Scientist: What is the target, and where does the binder sit?

Colleague: It is a bacterial histidine kinase, possibly just one domain. Our nanobody lies across a helix and a neighboring strand. The structures and binding verdicts are all computed, and no experiment supports them.

Scientist: Here is the target: MQDVAEISLEELLQSAVMDIYHPAQQANIDVRLQLNAHDVIRTGQPLLLSLLVRNLLDNAIRYSPQGSVVDVTLHARSFTVRDNALV

And the starting nanobody: QVQLVEYGGGSVQAGGYLRLSCVASGSTSGIGTMGWYRQAPGKERELVASITKSGTTHYADSVKGRFTISRDNAKNTVYLQMNSLKPEDTAVYYCAALAPGRIATFYWGQGTQVTVSS

Predicted complex (target, then binder):
Amino acid sequence: MQDVAEISLEELLQSAVMDIYHPAQQANIDVRLQLNAHDVIRTGQPLLLSLLVRNLLDNAIRYSPQGSVVDVTLHARSFTVRDNALV
Amino acid sequence: QVQLVEYGGGSVQAGGYLRLSCVASGSTSGIGTMGWYRQAPGKERELVASITKSGTTHYADSVKGRFTISRDNAKNTVYLQMNSLKPEDTAVYYCAALAPGRIATFYWGQGTQVTVSS
């Protein structure tokens, strides 16, 4: 189990998006990252938080319809992952 | 607008080493995480390594312990030191940069060929 550290959410989200970029392109899903806050620091376990973020993105890619846009948005105290598909 | 230019590709024998560099130019103040992808013939493009602006690194399992990513923020340059090269590392290597903002932009270089012969 990784120890507690200070975590930049901006950098964590950037790394996660970079990691899932290819799977998203193969699924014809446009992943967008929007930063509405900067220098958002959270105390936590970096490996655990990274796994949580990756699982959220994998699920969004896996269960979103082809042609969907997945918005990852960073707020001052949170982030959201949202499927914006239109029928 | 950001342009990425890769340097350092080439041919080497198995067990050899190469060092790639990628220089970003243009509106570089917004660049966050940078990294290297590769695409081998008949294979999908894959992330090899990435590095955040603060220096946190991530590596694909297939290159861990052999490749080292680093960056010089003052020069807007990212490096990939590739040691103990194997024929399986043969690919076109692409530099990538993520420039977040209101809407993030993903920038790509043109790619540089790395060939590792047995």

How do they meet?

Colleague: Numbering runs sequentially along each chain, without an antibody scheme. CDR1, CDR2 and the framework face the target's helix, including Glu11, Gln14, Met18 and His22. CDR3 touches that helix too, along with the target's strand at Leu33 and Leu35. Each round mutates the best nanobody so far, the parent, and the contact partners we name are on the target.

Scientist: Take S54N. In CDR2, Ser54 hydrogen-bonds to Glu11 through its backbone and side chain.

Colleague: The variant is predicted to bind far worse, with no reliable placement on the target. Asparagine can also donate hydrogen bonds, but its geometry may suit this carboxylate poorly.

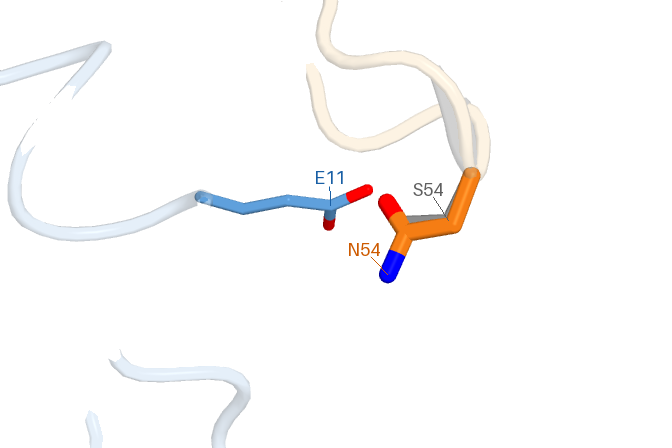
S54N overlaid on the parent's pose beside Glu11, with the old side chain gray, the new one orange and target residues blue. The close-ups each come from a single predicted structure, whose polar contacts are dashed; a bond that most other predictions lack is treated as absent in the text.

Scientist: What about P100L? Pro100 in CDR3 rests against Leu35.

Colleague: That is predicted to bind better and becomes the parent. Leu100 touches Gln14 as well as Leu35, and the binder's Leu98 gains Met18. The longer nonpolar side chain seems to bridge helix and strand, outweighing the loss of Gly101's backbone bond to Leu35 and Trp108's contact with Tyr21.

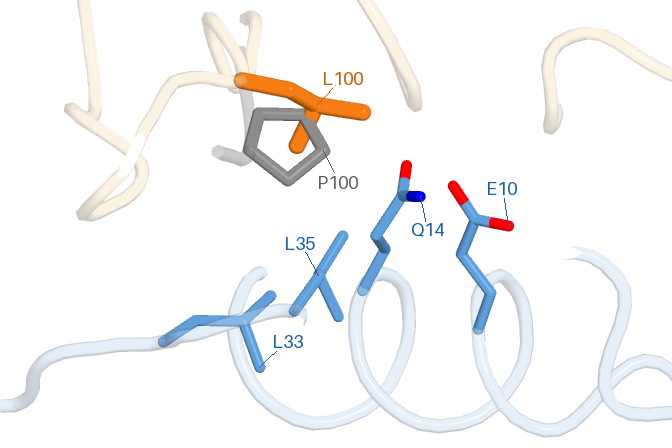
P100L with the target's Glu10, Gln14, Leu33 and Leu35.

Scientist: And T52R with R102I? Thr52 in CDR2 touches and hydrogen-bonds to Glu11, while Arg102 in CDR3 grazes Leu33, Gln34 and Leu35.

Colleague: The calculation strongly disfavors the pair and settles on no arrangement. Arginine complements glutamate in charge but may be too long here, though either mutation could be responsible.

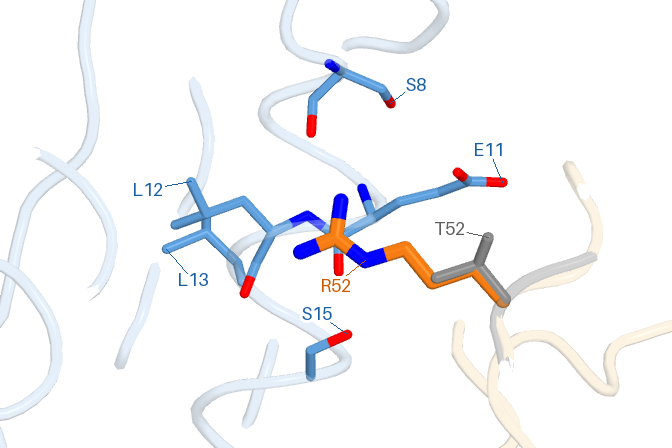
T52R overlaid on the parent's pose near the target's Glu11, Leu12 and Ser15.

Scientist: Next, G35S with S54G. Gly35 in CDR1 only brushes Met18, and Ser54 bonds to Glu11.

Colleague: Expect a much weaker binder, with an uncertain pose. Position 54 loses its hydroxyl and position 35 gains bulk near Met18, and this round cannot separate the effects.

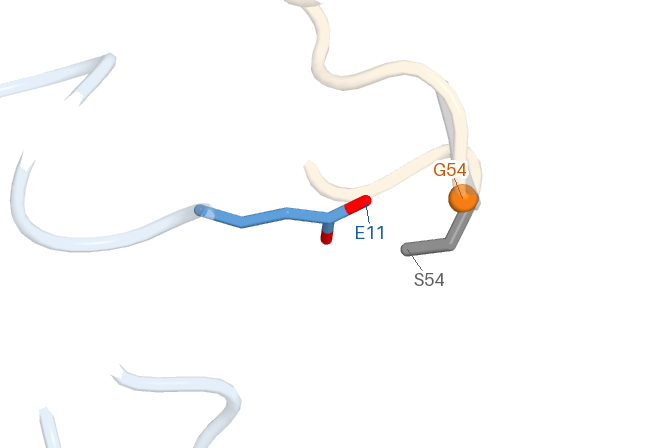
S54G overlaid on the parent's pose beside the target's Glu11.

Scientist: How does T33R fare? Thr33 in CDR1 hydrogen-bonds to Gln14 and leans on Met18.

Colleague: It is predicted to destabilize the complex severely, leaving no trustworthy model. A long, charged side chain probably fits badly so close to the helix.

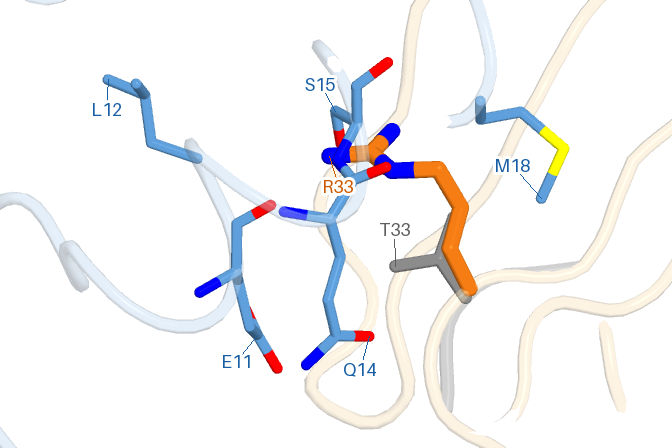
T33R overlaid on the parent's pose near the target's Gln14, Ser15 and Met18.

Scientist: What of T52K with R102S? Again, Thr52 holds Glu11 and Arg102 skims the strand.

Colleague: Predicted binding is far worse, and the placement is unresolved. Neither long cation at 52 has helped, which may mean Glu11 prefers the compact hydroxyl, but both variants also remove the binder's Arg102.

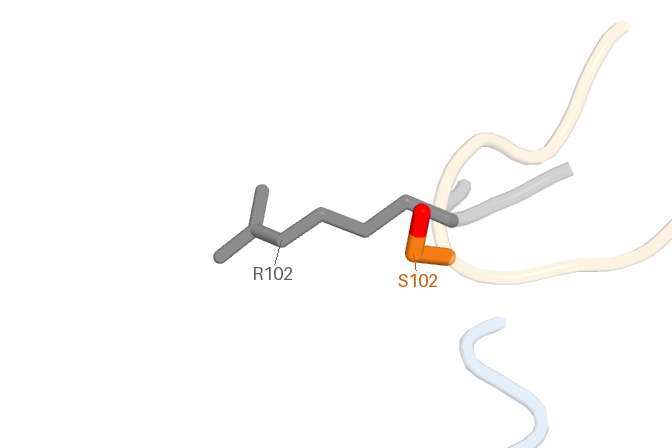
R102S overlaid on the parent's pose, with no target residue close enough to draw.

Scientist: Consider T56D with A104M. Thr56 in CDR2 hardly reaches Glu11. Ala104 in CDR3 sits against Leu33 and pairs with its backbone.

Colleague: The modelled interaction gets much weaker, with no dependable pose. Aspartate might repel Glu11, or methionine might crowd the backbone pairing.

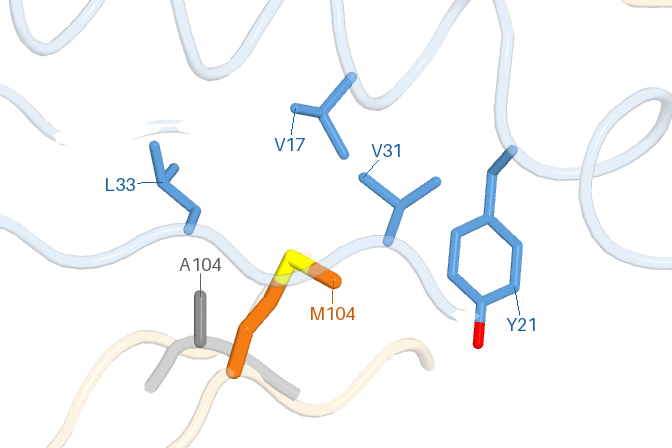
A104M with the target's Val17, Tyr21, Val31 and Leu33.

Scientist: Then L98R with F106L, both in CDR3. Leu98 contacts Gln14 and Met18, and Phe106 contacts Met18 and Tyr21.

Colleague: This pair is heavily disfavored by the calculation, which finds no convincing fit. Adding a charge and removing a ring plausibly spoils the nonpolar cover over Met18.

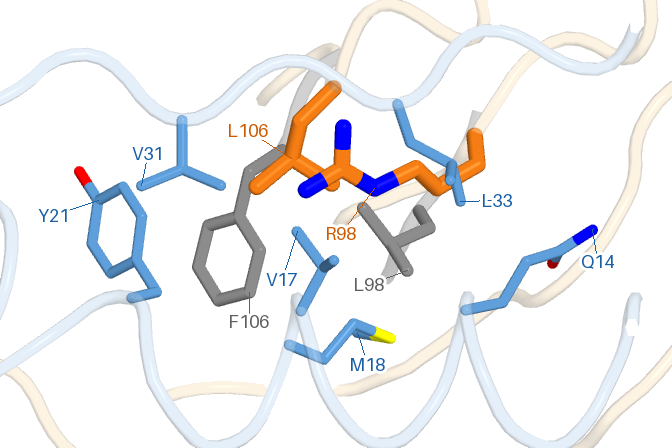
L98R and F106L with the target's Gln14, Val17, Met18 and Tyr21.

Scientist: And G32R with I103V? Gly32 in CDR1 grazes Gln14, and Ile103 in CDR3 lies against the target's Arg32.

Colleague: A far weaker binder is expected, and its position is unclear. The new arginine may lack room, or valine may give up useful packing.

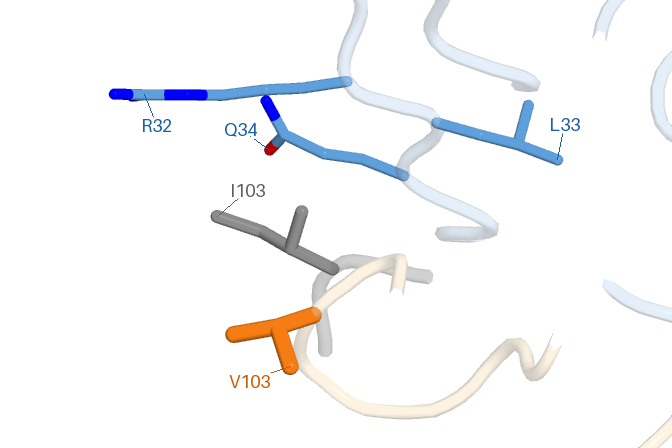
I103V overlaid on the parent's pose near the target's Arg32, Leu33 and Gln34.

Scientist: What does S54G do alone, given Ser54's bonds to Glu11?

Colleague: It is predicted to bind worse. Gly54 keeps the backbone bond but loses the side-chain one, so the hydroxyl appears useful. The decline is smaller than with G35S alongside, suggesting that G35S added harm of its own.

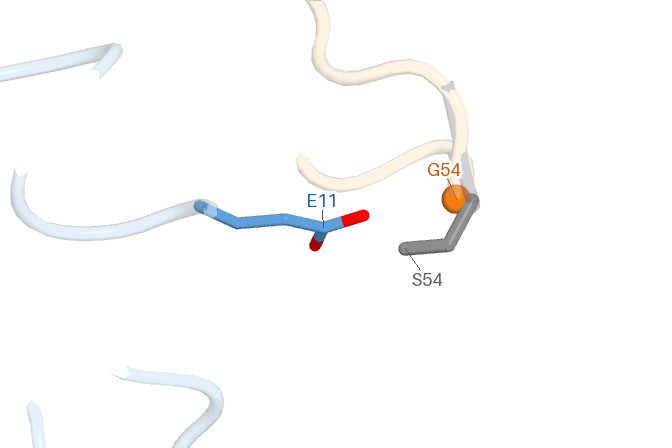
S54G beside the target's Glu11.

Scientist: Now S50N. Ser50 in CDR2 makes only glancing contact with Met18.

Colleague: The modelled interaction gets stronger, so this is the new parent. Asn50 hydrogen-bonds to Ser15's backbone and side chain and touches Met18. The amide apparently spans a gap that serine could not. Elsewhere, His58 bonds to Asp19, Thr33 settles against Gln14, and Trp108 regains Tyr21.

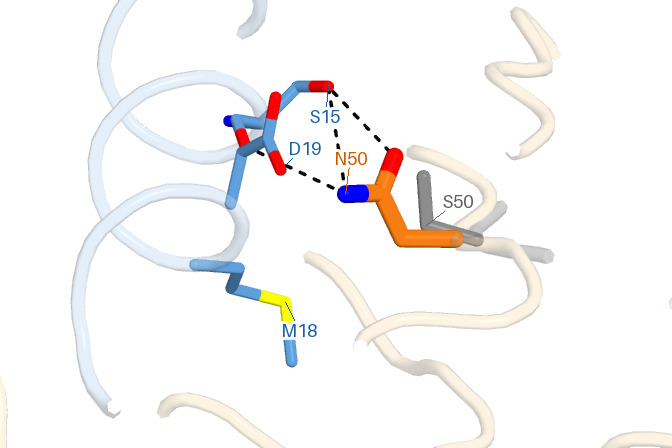
S50N with the target's Ser15, Met18 and Asp19.

Scientist: How about L100Y with F106Y? Leu100 touches Gln14 and Leu35, and Phe106 touches Met18 and Tyr21.

Colleague: Together they are predicted to destabilize the complex greatly. Tyr100 contacts Glu10 and His38 instead, Tyr106 keeps only Tyr21, and the binder's Leu98 also loses Met18. The larger, more polar side chains seem to disrupt the nonpolar packing.

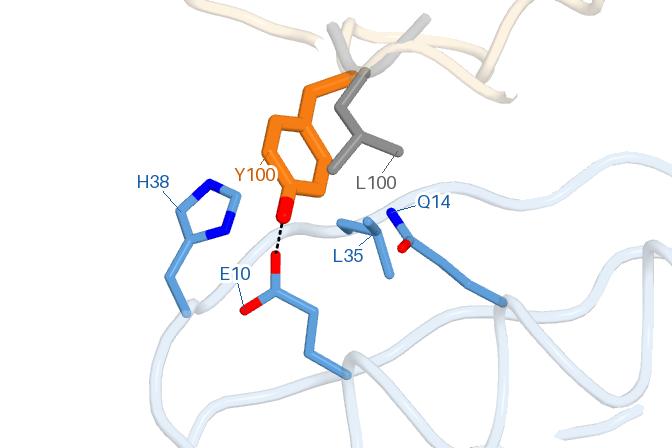
L100Y with the target's Glu10, Gln14, Leu35 and His38.

Scientist: And N50A with F106I? Asn50 bonds to Ser15 and touches Met18, while Phe106 covers Met18 and Tyr21.

Colleague: That is expected to be a much weaker binder, lacking a credible pose. Alanine cannot make the amide's bonds and isoleucine has no ring, so either loss could matter.

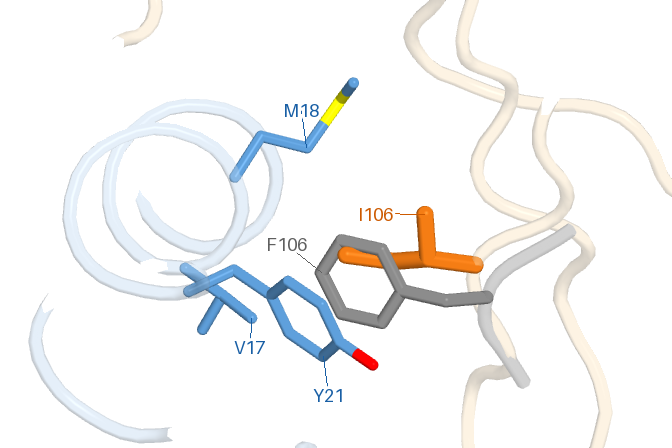
F106I with the target's Val17, Met18 and Tyr21.

Scientist: Take G30R with T33N, both in CDR1. Gly30 has no lasting contact, while Thr33 bonds to Gln14 and touches it and Met18.

Colleague: The calculation favors the pair, and both carry forward. Arg30 hydrogen-bonds to His38. Asn33 keeps the packing and backbone bond but trades the side-chain bond to Gln14 for one to Ser15. Asn50 loses its bond to Ser15's backbone, and His58 loses contact with Arg54. The new polar contacts may outweigh that, but neither mutation earns the credit alone.

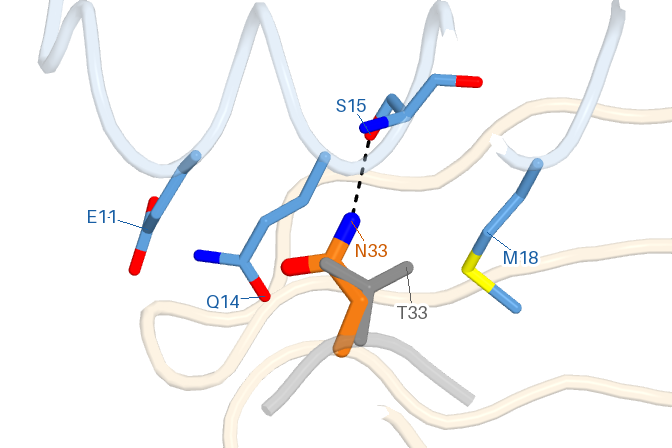
T33N with the target's Glu11, Gln14, Ser15 and Met18.

Scientist: What about N33P with G35Q? Asn33 bonds to Gln14 and Ser15 and touches Met18, which Gly35 just brushes.

Colleague: The modelled interaction weakens sharply. Pro33 still touches Gln14 and Met18 but loses the hydrogen bonds, as fits a residue with no donor. Gln35 meets Met18 and bonds to Asp19, yet Glu44 loses packing against Gln26, Leu47 against Asp19, and Asn50 against Met18. The added bulk may displace its neighbors.

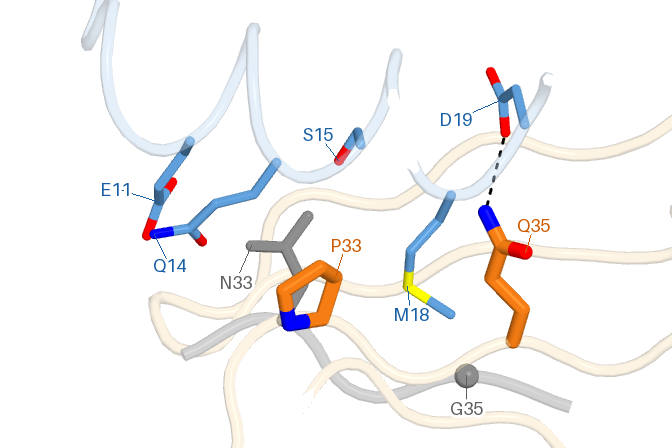
N33P and G35Q with the target's Gln14, Ser15, Met18 and Asp19.

Scientist: Then G32D with L100Y. Gly32 skims Gln14, and Leu100 lies against Gln14 and Leu35.

Colleague: It is predicted to bind far worse, with no settled placement. Tyrosine at 100 and a side chain at 32 have each appeared in another poor variant, so both are suspect, though neither is isolated.

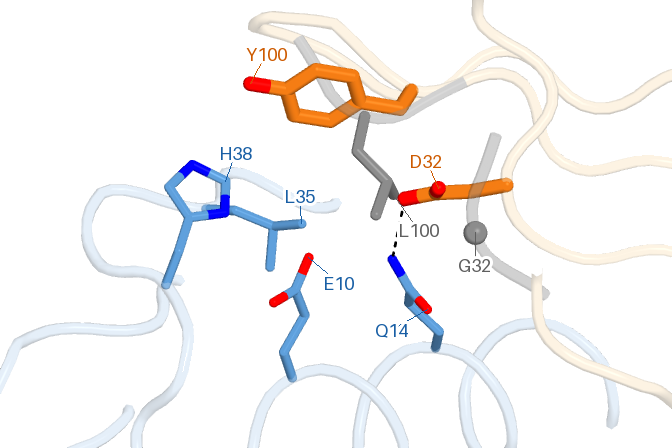
L100Y and G32D with the target's Glu10, Gln14, Leu35 and His38.

Scientist: And N50W with S54H? Asn50 bonds to Ser15 and touches Met18, while Ser54 bonds to Glu11.

Colleague: Predicted binding is about the same, so the parent stays. Trp50 rests on Ser15 and Met18 and bonds to Asp19. His54 touches and bonds to Glu11, though without the backbone bond. Arg30 gains a salt bridge with Glu10, while Leu47 loses Asp19 and Thr52 loses its bond to Glu11. Gains and losses seem to cancel, so these positions can accept larger residues, at least together.

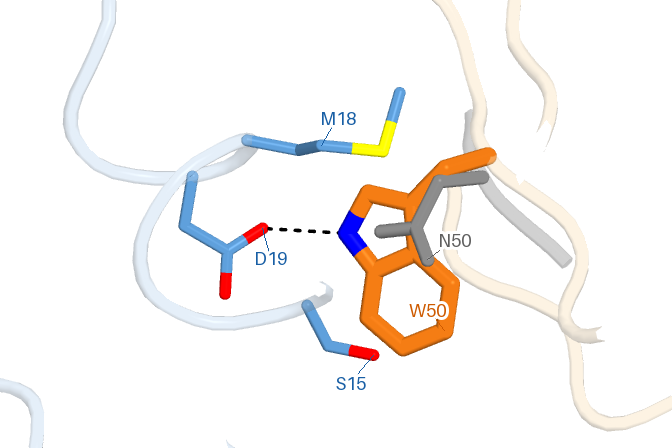
N50W with the target's Ser15, Met18 and Asp19.

Scientist: What of H58N with A99V? His58 in CDR2 now only grazes Asp19, and Ala99 in CDR3 has no persistent contact.

Colleague: They are predicted to stabilize the complex and join the parent. Asn58 merely brushes Ser15, and Val99 makes no regular contact, so the contacts do not explain the gain.

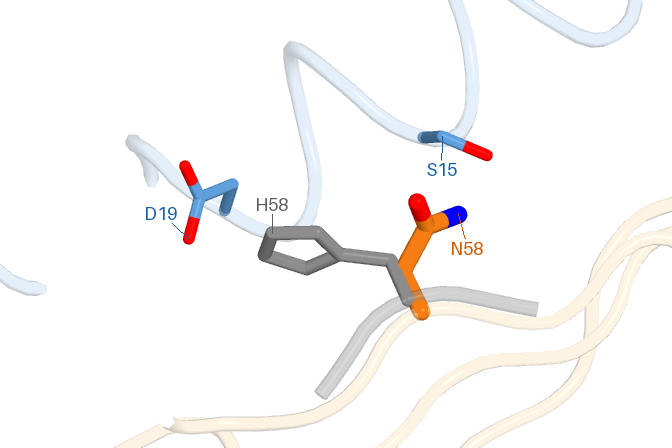
H58N with the target's Ser15 and Asp19.

Scientist: Consider N33H with I103M. Asn33 bonds to Gln14 and Ser15 and touches Met18, while Ile103 lightly touches Leu33 and Gln34.

Colleague: The calculation strongly disfavors them and yields no reliable pose. Histidine may be too bulky at 33, as arginine seemed to be, although I103M could contribute.

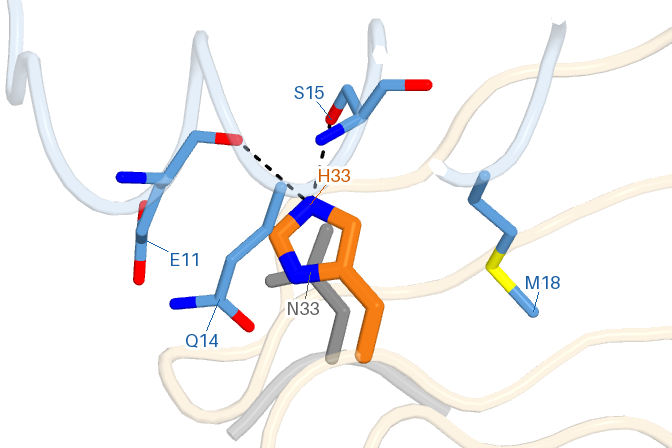
N33H overlaid on the parent's pose near the target's Gln14, Ser15 and Met18.

Scientist: Which design comes out best overall?

Colleague: The one carrying G30R, T33N, S50N, H58N, A99V and P100L. It is predicted to bind far better than the start, with a confidently modelled interface.

Its sequence is: QVQLVEYGGGSVQAGGYLRLSCVASGSTSRIGNMGWYRQAPGKERELVANITKSGTTNYADSVKGRFTISRDNAKNTVYLQMNSLKPEDTAVYYCAALVLGRIATFYWGQGTQVTVSS

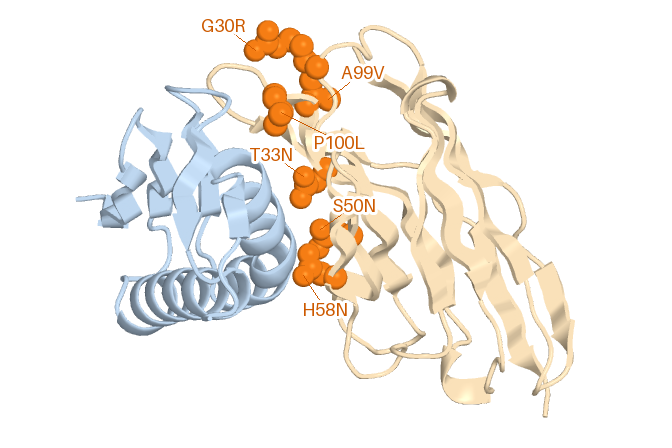
The final complex, with the target pale blue, the binder pale orange and side chains that differ from the start as orange spheres.

Scientist: So what does this target want from a binder?

Colleague: The predictions favor compact polar residues along the helix: the binder's Thr52 and Ser54 at Glu11, Asn33 at Gln14 and Ser15, and Asn50 at Ser15. They also favor nonpolar packing, with the binder's Leu98 and Phe106 over Met18 and Leu100 between Gln14 and Leu35.

In the final model, the binder's Arg102 and Ala104 pair with the strand's backbone at Leu35 and Leu33. Framework residues Tyr37, Glu44, Arg45, Leu47 and Trp108 cover the helix from Met18 to Gln26. Arg30's bond to His38 is absent from that model, so its role is uncertain.

On the binder, the calculation disfavors arginine at 33 and asparagine or glycine at 54. Less certainly, since these came in pairs, it argues against long cations at 52, charge at 98, tyrosine at 100, proline or histidine at 33, enlarging Gly32, Gly35 or Ala104, and replacing Phe106.